The target is a CHRD domain-containing protein from Dactylosporangium.

Target sequence: MRTVLTAAAALVVGATTGVTPAAAAPAPRSVSLSAYLSGAQEVPKGKGDPDATGIALLQLHRDGRLCYVLRVRNVGGDIDAAHLHRGRPGKNGPVSAPLAAPVWSGSVAACTRVGDRLAWRLRDDPERYYVNVHSSAYPDGALRGQLHRT

Starting minibinder sequence: DLVDELFDLTLKHRKNKEIFSDVENYLFKIMEQGDQITDETIEEFIEAVKSKDVEKLEELVNQ

Predicted complex (target, then binder):
């Protein structure tokens, strides 16, 4: 038996819309980022779900597409949101981008476009950012983890 | 669960960039192709990770 990554039309990457390409500068290839999430990393200490764990794998493409798979386990309550935040370990910070919530048996796969400034910062200092997952039992965050270059 | 096992393999092999990259790419491939990838094929991939058969991993990622 397997858990299927049930993504609502993860194929939004099918490039049919007429996006006007910016003048190309040589940019690095896609950057791989990962996060290992736990309730113990929520702030303040003890706020998160002590049983919850997760893994996020992200690829930031040259054109600013951030594509990701996110799997979480043992999250109490109903999962209802996920975000990318700017903040160091042990600190809460503002939302930098929404992410699709892992509502399909704790899983999600999706792409989102990030602006040039966020894309540059993610390439430069990914550890300044964290993934946060919310649920009805943990509305301020059930589990989180910092991004790391893979 | 085969998908859970694949995610766990990314953690196990996080210091082996070649294997980690292949497992990561395979997870994204499963997302894109969904039910077109059979459990049998996923099991082949997992066995290739365990045997560190990089040639087979690349083959399956690029199918």
């Amino acid at each position: 038996m397997r858990t299927v990554l049930t993504a609502a039309a993860a194929l939004v990457v099918g490039a049919t819309t007429g996006v006007t390409p910016a003048a190309a500068a040589p940019a690095p290839r896609s950057v791989s980022l990962s996060a290992y999430l736990s309730g113990a990393q929520e702030v303040p200490k003890g706020k998160g779900d002590p049983d919850a764990t997760g893994i996020a794998l992200l690829q930031l493409h040259r054109d600013g597409r951030l594509c990701y798979v996110l799997r979480v386990r043992n999250v109490g309550g109903d999962i209802d949101a996920a975000h990318l935040h700017r903040g160091r370990p042990g600190k809460n910070g503002p939302v930098s981008a929404p992410l699709a919530a892992p509502v399909w048996s704790g899983s999600v796969a999706a792409c989102t476009r990030v602006g040039d400034r966020l894309a540059w910062r993610l390439r430069d200092d990914p550890e300044r950012y964290y993934v946060n997952v919310h649920s009805s039992a943990y509305p301020d965050g059930a589990l989180r983890g910092q991004l790391h270059r893979t | 669960d085969l998908v859970d096992e694949l995610f766990d393999l990314t953690l196990k092999h996080r210091k082996n960039k070649e294997i980690f990259s292949d497992v990561e790419n395979y997870l994204f491939k499963i997302m894109e192709q969904g039910d077109q990838i059979t459990d049998e094929t996923i099991e082949e991939f997992i066995e290739a990770v365990k045997s560190k058969d990089v040639e087979k991993l690349e083959e399956l990622v690029n199918q």

All structures and effects on binding described here are computed predictions, not measurements.

## Mutant 1: L11E

Binder L11, in helix 1, rests against target Y36. The prediction flags L11E as a possible affinity gain over the starting design. E11 forms a salt bridge with target R71, and binder D4 and D8 gain bridges to R73 and R71 respectively, while D1 loses its own. A better charge match along the helix may explain the gain. This mutant becomes the template, the best design so far, on which further edits are made.

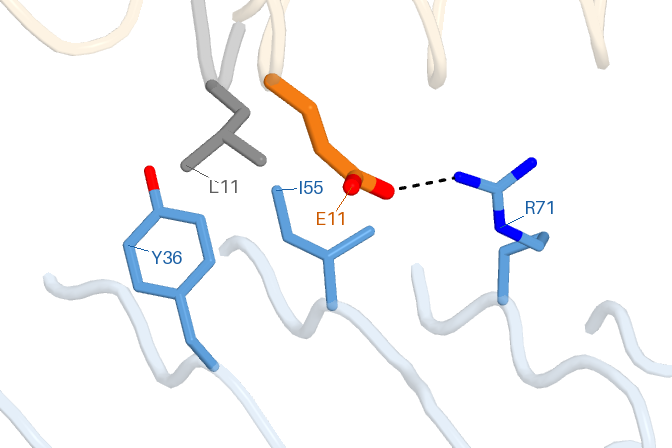
L11E, with the old side chain gray, the new one orange and target Y36, I55 and R71 blue. These views use one predicted model apiece and draw its polar contacts as dashes; the discussion ignores those that don't recur across predictions.

## Mutant 2: F28I

Binder F28, in helix 2, lies across target strand residues L57 to Q59 and C67 to V69. Modelling places F28I far below the template. No reliable binding pose emerges, suggesting that isoleucine cannot cover this patch as the broad ring does.

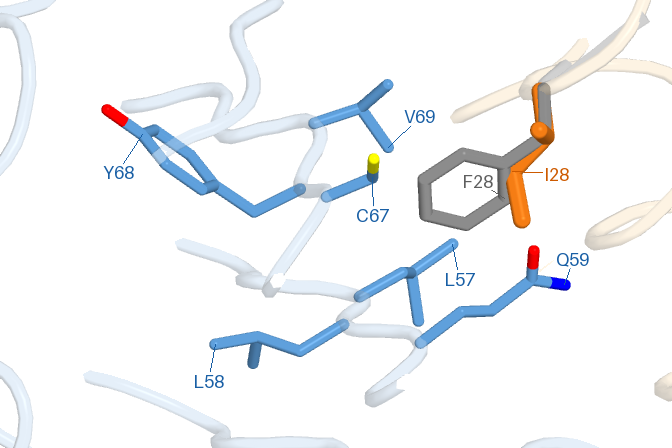
F28I laid onto the template's pose, beside target L57, Q59, C67 and V69.

## Mutant 3: E24L

Binder E24, in helix 2, leans on target L57. The predicted affinity of E24L trails the template's by a wide margin. The binder's placement becomes uncertain; a branched, greasy side chain may fit poorly beside the target's polar S32, Q59 and T150.

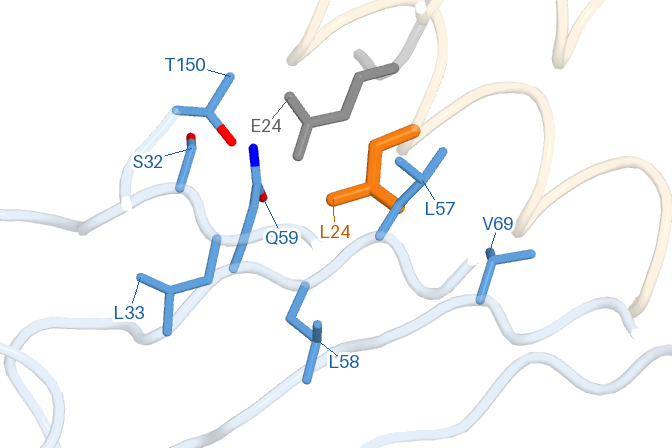
E24L near target S32, L57, Q59 and T150.

## Mutant 4: D8E/E24H/M31K

Binder D8, in helix 1, pairs with target R71 and R73. In helix 2, E24 touches target L57, and M31 touches A109 and A110. Relative to the template, these edits make the modelled interaction far weaker. There is no dependable pose to interpret, and no single edit can be blamed.

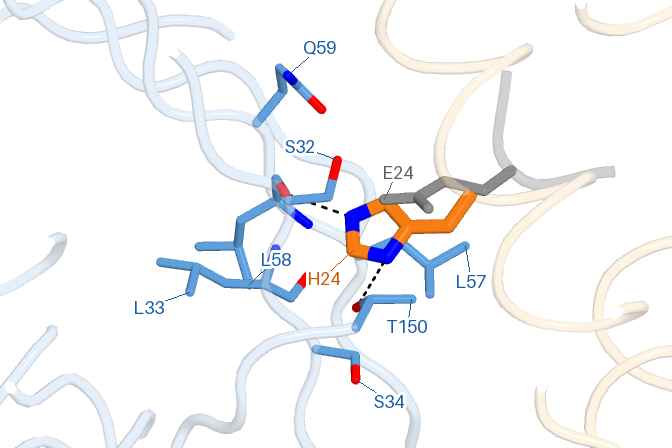
E24H near target S32, L57, Q59 and T150.

## Mutant 5: F20V

Binder F20, in helix 2, contacts target L57 and T150. F20V is predicted to enhance affinity and joins the template. Valine keeps only the T150 contact, while binder E24 gains a hydrogen bond to T150. Removing the ring may let the helix settle more comfortably.

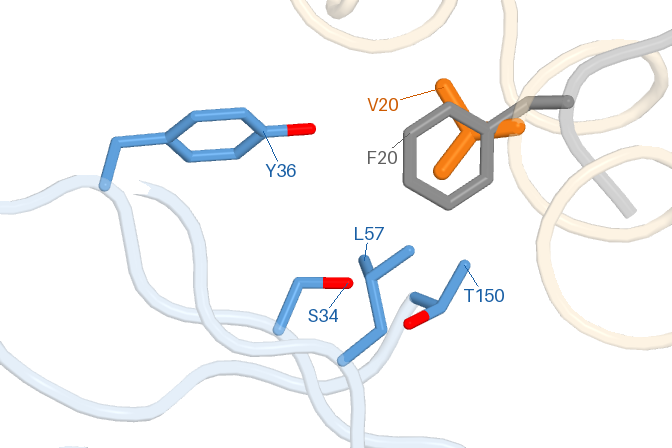
F20V among target S34, Y36, L57 and T150.

## Mutant 6: R14I

Binder R14, in the loop after helix 1, lies against target Y36. The prediction flags R14I as a possible large affinity loss. No convincing complex forms, perhaps because isoleucine lacks the reach and positive charge that suit arginine to an aromatic ring.

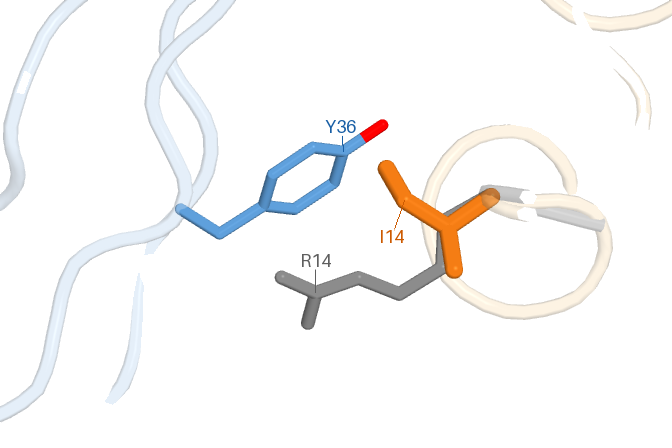
R14I superimposed on the template's pose, beside target Y36.

## Mutant 7: F7W

Binder F7, in helix 1, nestles against target I55, V69 and R71. Computation puts F7W far below the template. The binder has no well-defined placement, and the larger ring probably overfills this site.

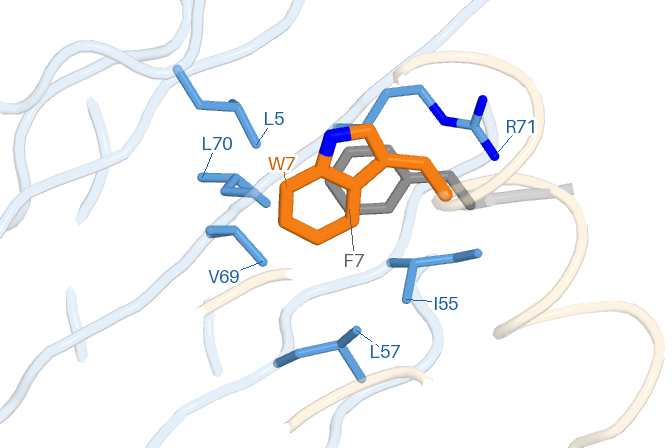
F7W overlaid on the template's pose, among target I55, L57, V69 and R71.

## Mutant 8: D4W

Binder D4, in helix 1, forms salt bridges with target R71 and R73. The expected affinity of D4W falls far short of the template's. No trustworthy pose results. Tryptophan removes the complementary charge and adds bulk, and either could be responsible.

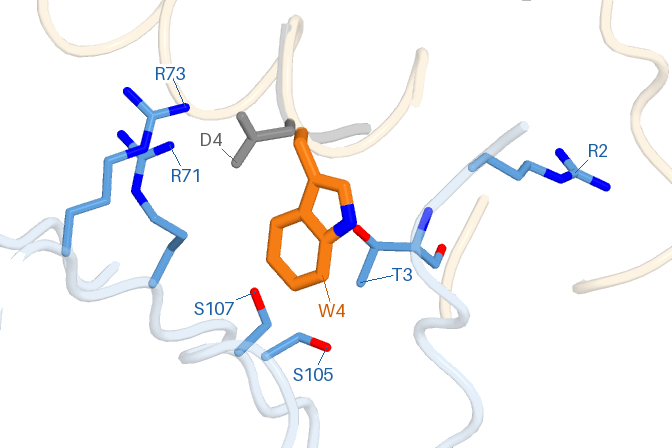
D4W laid onto the template's pose, near target R71, R73 and S107.

## Mutant 9: E24S

Binder E24 now touches target L57 and hydrogen-bonds to T150. E24S makes the predicted interaction stronger and is carried forward. Serine keeps the L57 contact without the hydrogen bond, and binder T10 gains contact with target I55. Given the leucine result, this position seems to suit a small polar residue.

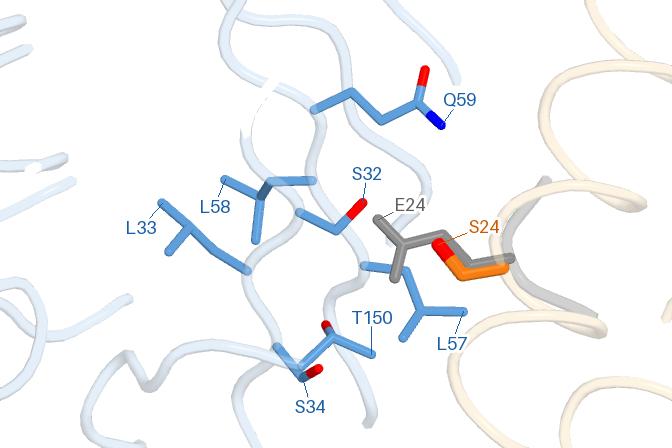
E24S near target S32, L57, Q59 and T150.

## Mutant 10: I37N

Binder I37, in the loop before helix 3, hydrogen-bonds through its backbone to target R2. In the modelled complex, I37N sharply reduces affinity. Asparagine makes no lasting target contact. Since the lost bond involves the backbone, isoleucine may serve to hold the loop in shape.

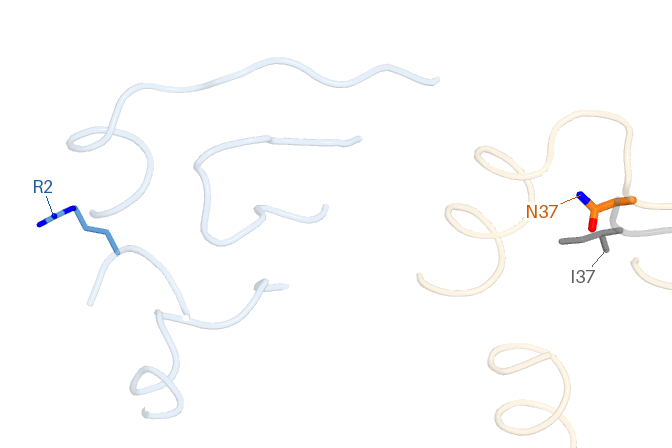
I37N beside target R2.

## Mutant 11: F7L/T10A/N25A

In binder helix 1, F7 touches target I55, V69 and R71, and T10 touches I55 and L57. In helix 2, N25 hydrogen-bonds to target Q59. The prediction flags a possible affinity gain, and all three edits enter the template.

L7 keeps the ring's partners and adds target L57, A10 only grazes the surface, and A25 loses the hydrogen bond. Binder E11 also reaches target I55. Helix 1 may fit more snugly, though no edit can be credited alone.

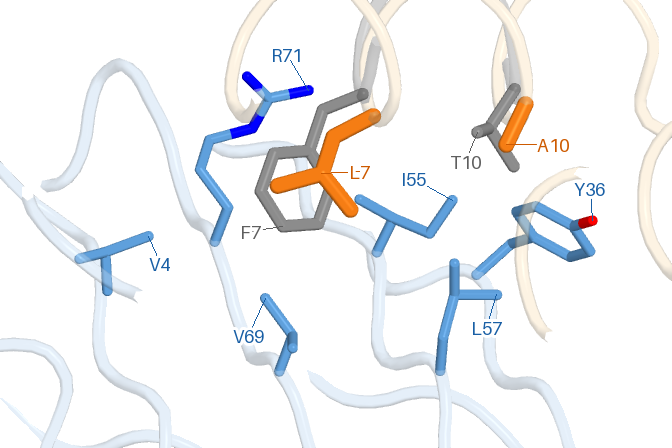
F7L and T10A among target Y36, I55, L57, V69 and R71.

## Mutant 12: L2F/L27E/D35M

Binder L2, in helix 1, shares a backbone hydrogen bond with target M1. L27, in helix 2, brushes target L5 and L57, while binder loop residue D35 has no stable contact. Modelling ranks this mutant far below the template. The binder shifts, F2 loses the backbone bond, and binder F28 leaves target V69. Placing E27's charge near leucines may contribute, but its effect is not isolated.

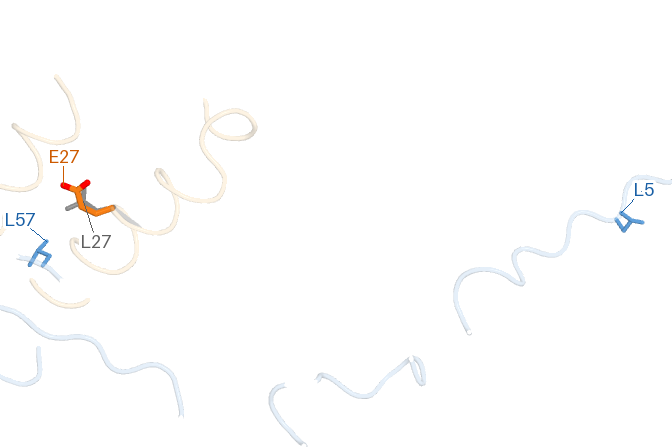
L27E near target L5 and L57.

## Mutant 13: E11S

Binder E11 touches target I55 and pairs with R71. The computed affinity of E11S roughly equals that of the template, which keeps E11. Serine only skims target Y36, I55 and R71. The bridge appears dispensable here, perhaps because binder D4 and D8 already engage R71.

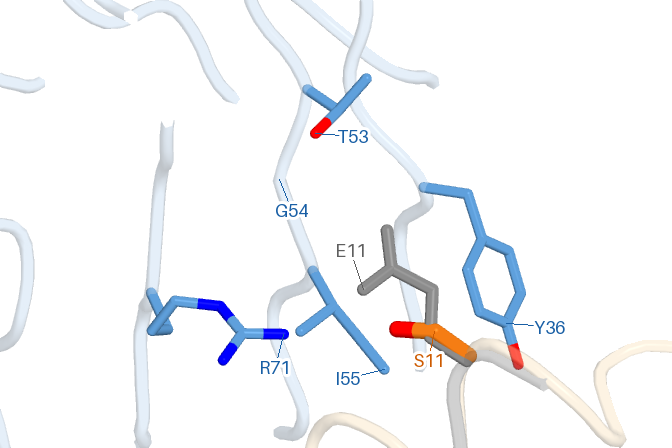
E11S near target Y36, I55 and R71.

## Mutant 14: D1T/V20W/I37K

At the binder's tip, D1 grazes target M1 to T3. Binder V20 contacts target T150, and I37's backbone bonds to target R2. Together the edits make the predicted interaction much weaker. W20 reaches target S34, I55 and L57, but T1 and K37 have no persistent contacts, and binder D4, L7 and K17 each lose an interaction. Crowding at position 20 or a disturbed loop could be the cause.

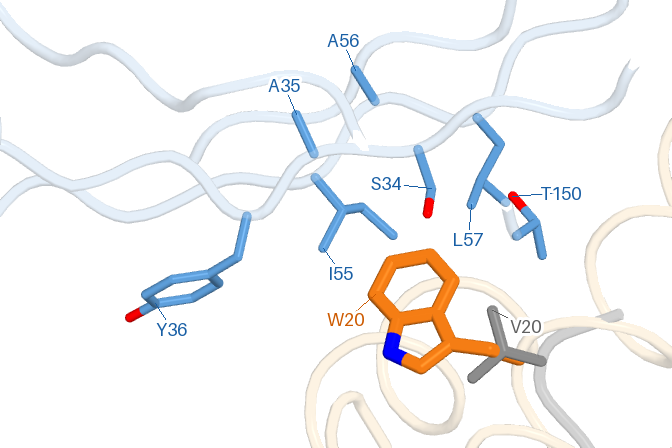
V20W among target S34, I55, L57 and T150.

## Mutant 15: G34Y

Binder loop residue G34 makes a backbone hydrogen bond to target R2. G34Y is predicted to reduce affinity. The bond survives, so the contacts do not explain the loss; the loop may need glycine's backbone freedom.

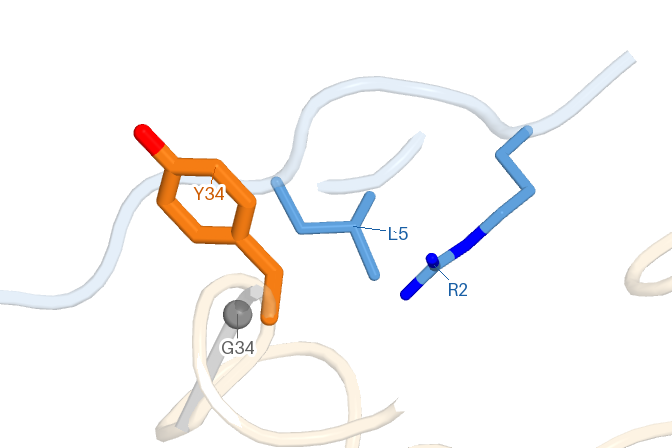
G34Y near target R2 and L5.

## Mutant 16: E11L

This edit restores the binder's original leucine, replacing the glutamate that meets target I55 and R71. The prediction flags E11L as possibly neutral for affinity, and the template stays. Leucine lies against target T53, G54 and I55, while binder D4 loses its bridge to target R73 and bonds to S107. New contacts may offset lost ones, so glutamate's earlier advantage seems to depend on context.

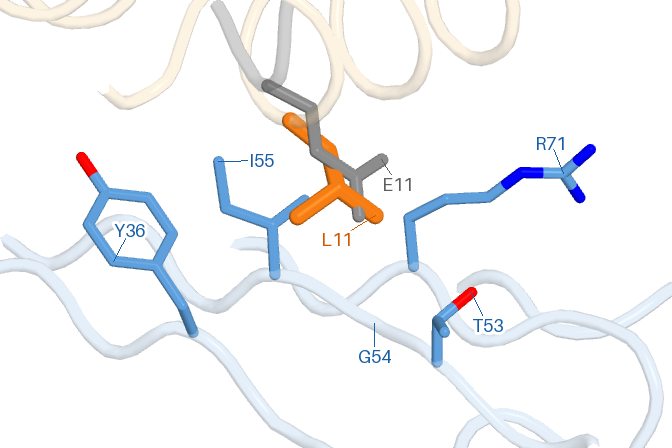
E11L near target T53, G54, I55 and R71.

## Mutant 17: D8Q/R14L/D35W

Binder D8 bridges to target R71 and R73, binder R14 rests on target Y36, and D35 has no regular partner. Computation places this mutant far below the template. Q8 merely brushes R71, L14 touches Y36 and I55, and W35 stays unengaged. Binder L7 also loses target I55 and L57. Weaker charge pairing is a plausible cause, though the edits cannot be separated.

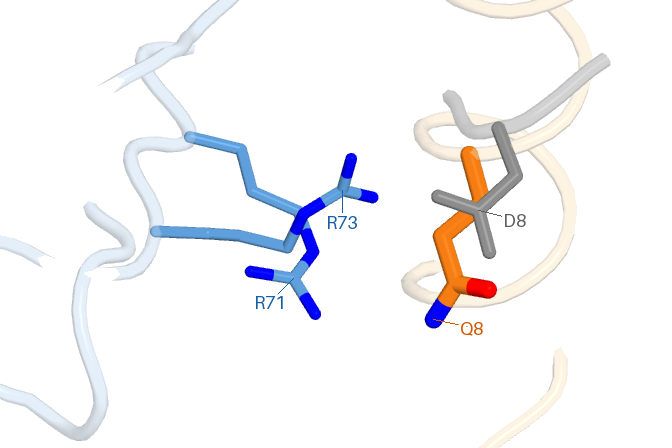
D8Q beside target R71 and R73.

## Mutant 18: I42Y

Binder I42, in helix 3, sits against target R2. The predicted affinity of I42Y trails the template's. Tyrosine loses that contact, perhaps because its ring is too large, and new contacts from binder L27 and M31 to target V69 apparently do not compensate.

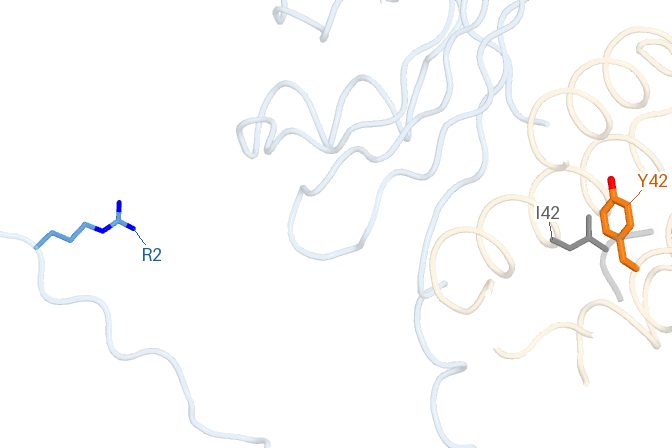
I42Y beside target R2.

## What the target wants

The best design carries F7L/T10A/L11E/F20V/E24S/N25A. It is predicted to bind far better than the starting design, with a confidently modelled interface.

Final sequence: DLVDELLDLAEKHRKNKEIVSDVSAYLFKIMEQGDQITDETIEEFIEAVKSKDVEKLEELVNQ

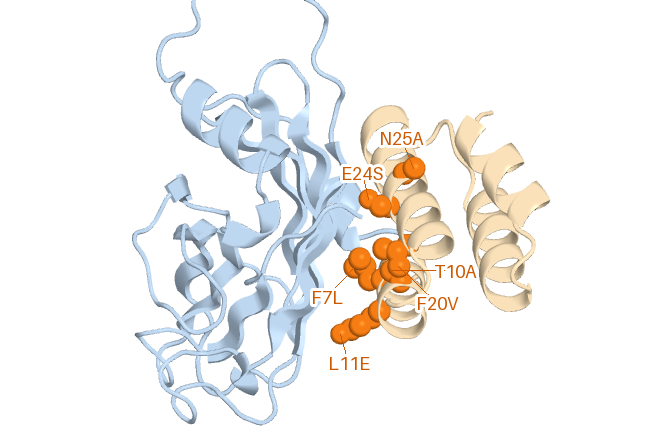
The final complex, with the target pale blue, the binder pale orange and side chains that differ from the start as orange spheres.

The predictions favor hydrophobic side chains of the proper size over target I55, L57 and V69: phenylalanine at binder position 28, and leucine or phenylalanine at 7. They favor acidic residues at binder positions 4 and 8, facing target R71 and R73, and arginine at 14, against target Y36. Valine at 20 and serine at 24 suit helix 2, while position 11 is tolerant in the final design. Around target R2, they favor keeping binder G34, I37 and I42, alongside a salt bridge from D39.

The predictions disfavor tryptophan at 4 or 7, isoleucine at 14 or 28, leucine at 24, asparagine at 37 and tyrosine at 34 or 42. Every mutant that introduces a larger aromatic side chain fares worse in the models, suggesting that fit matters more here than added bulk.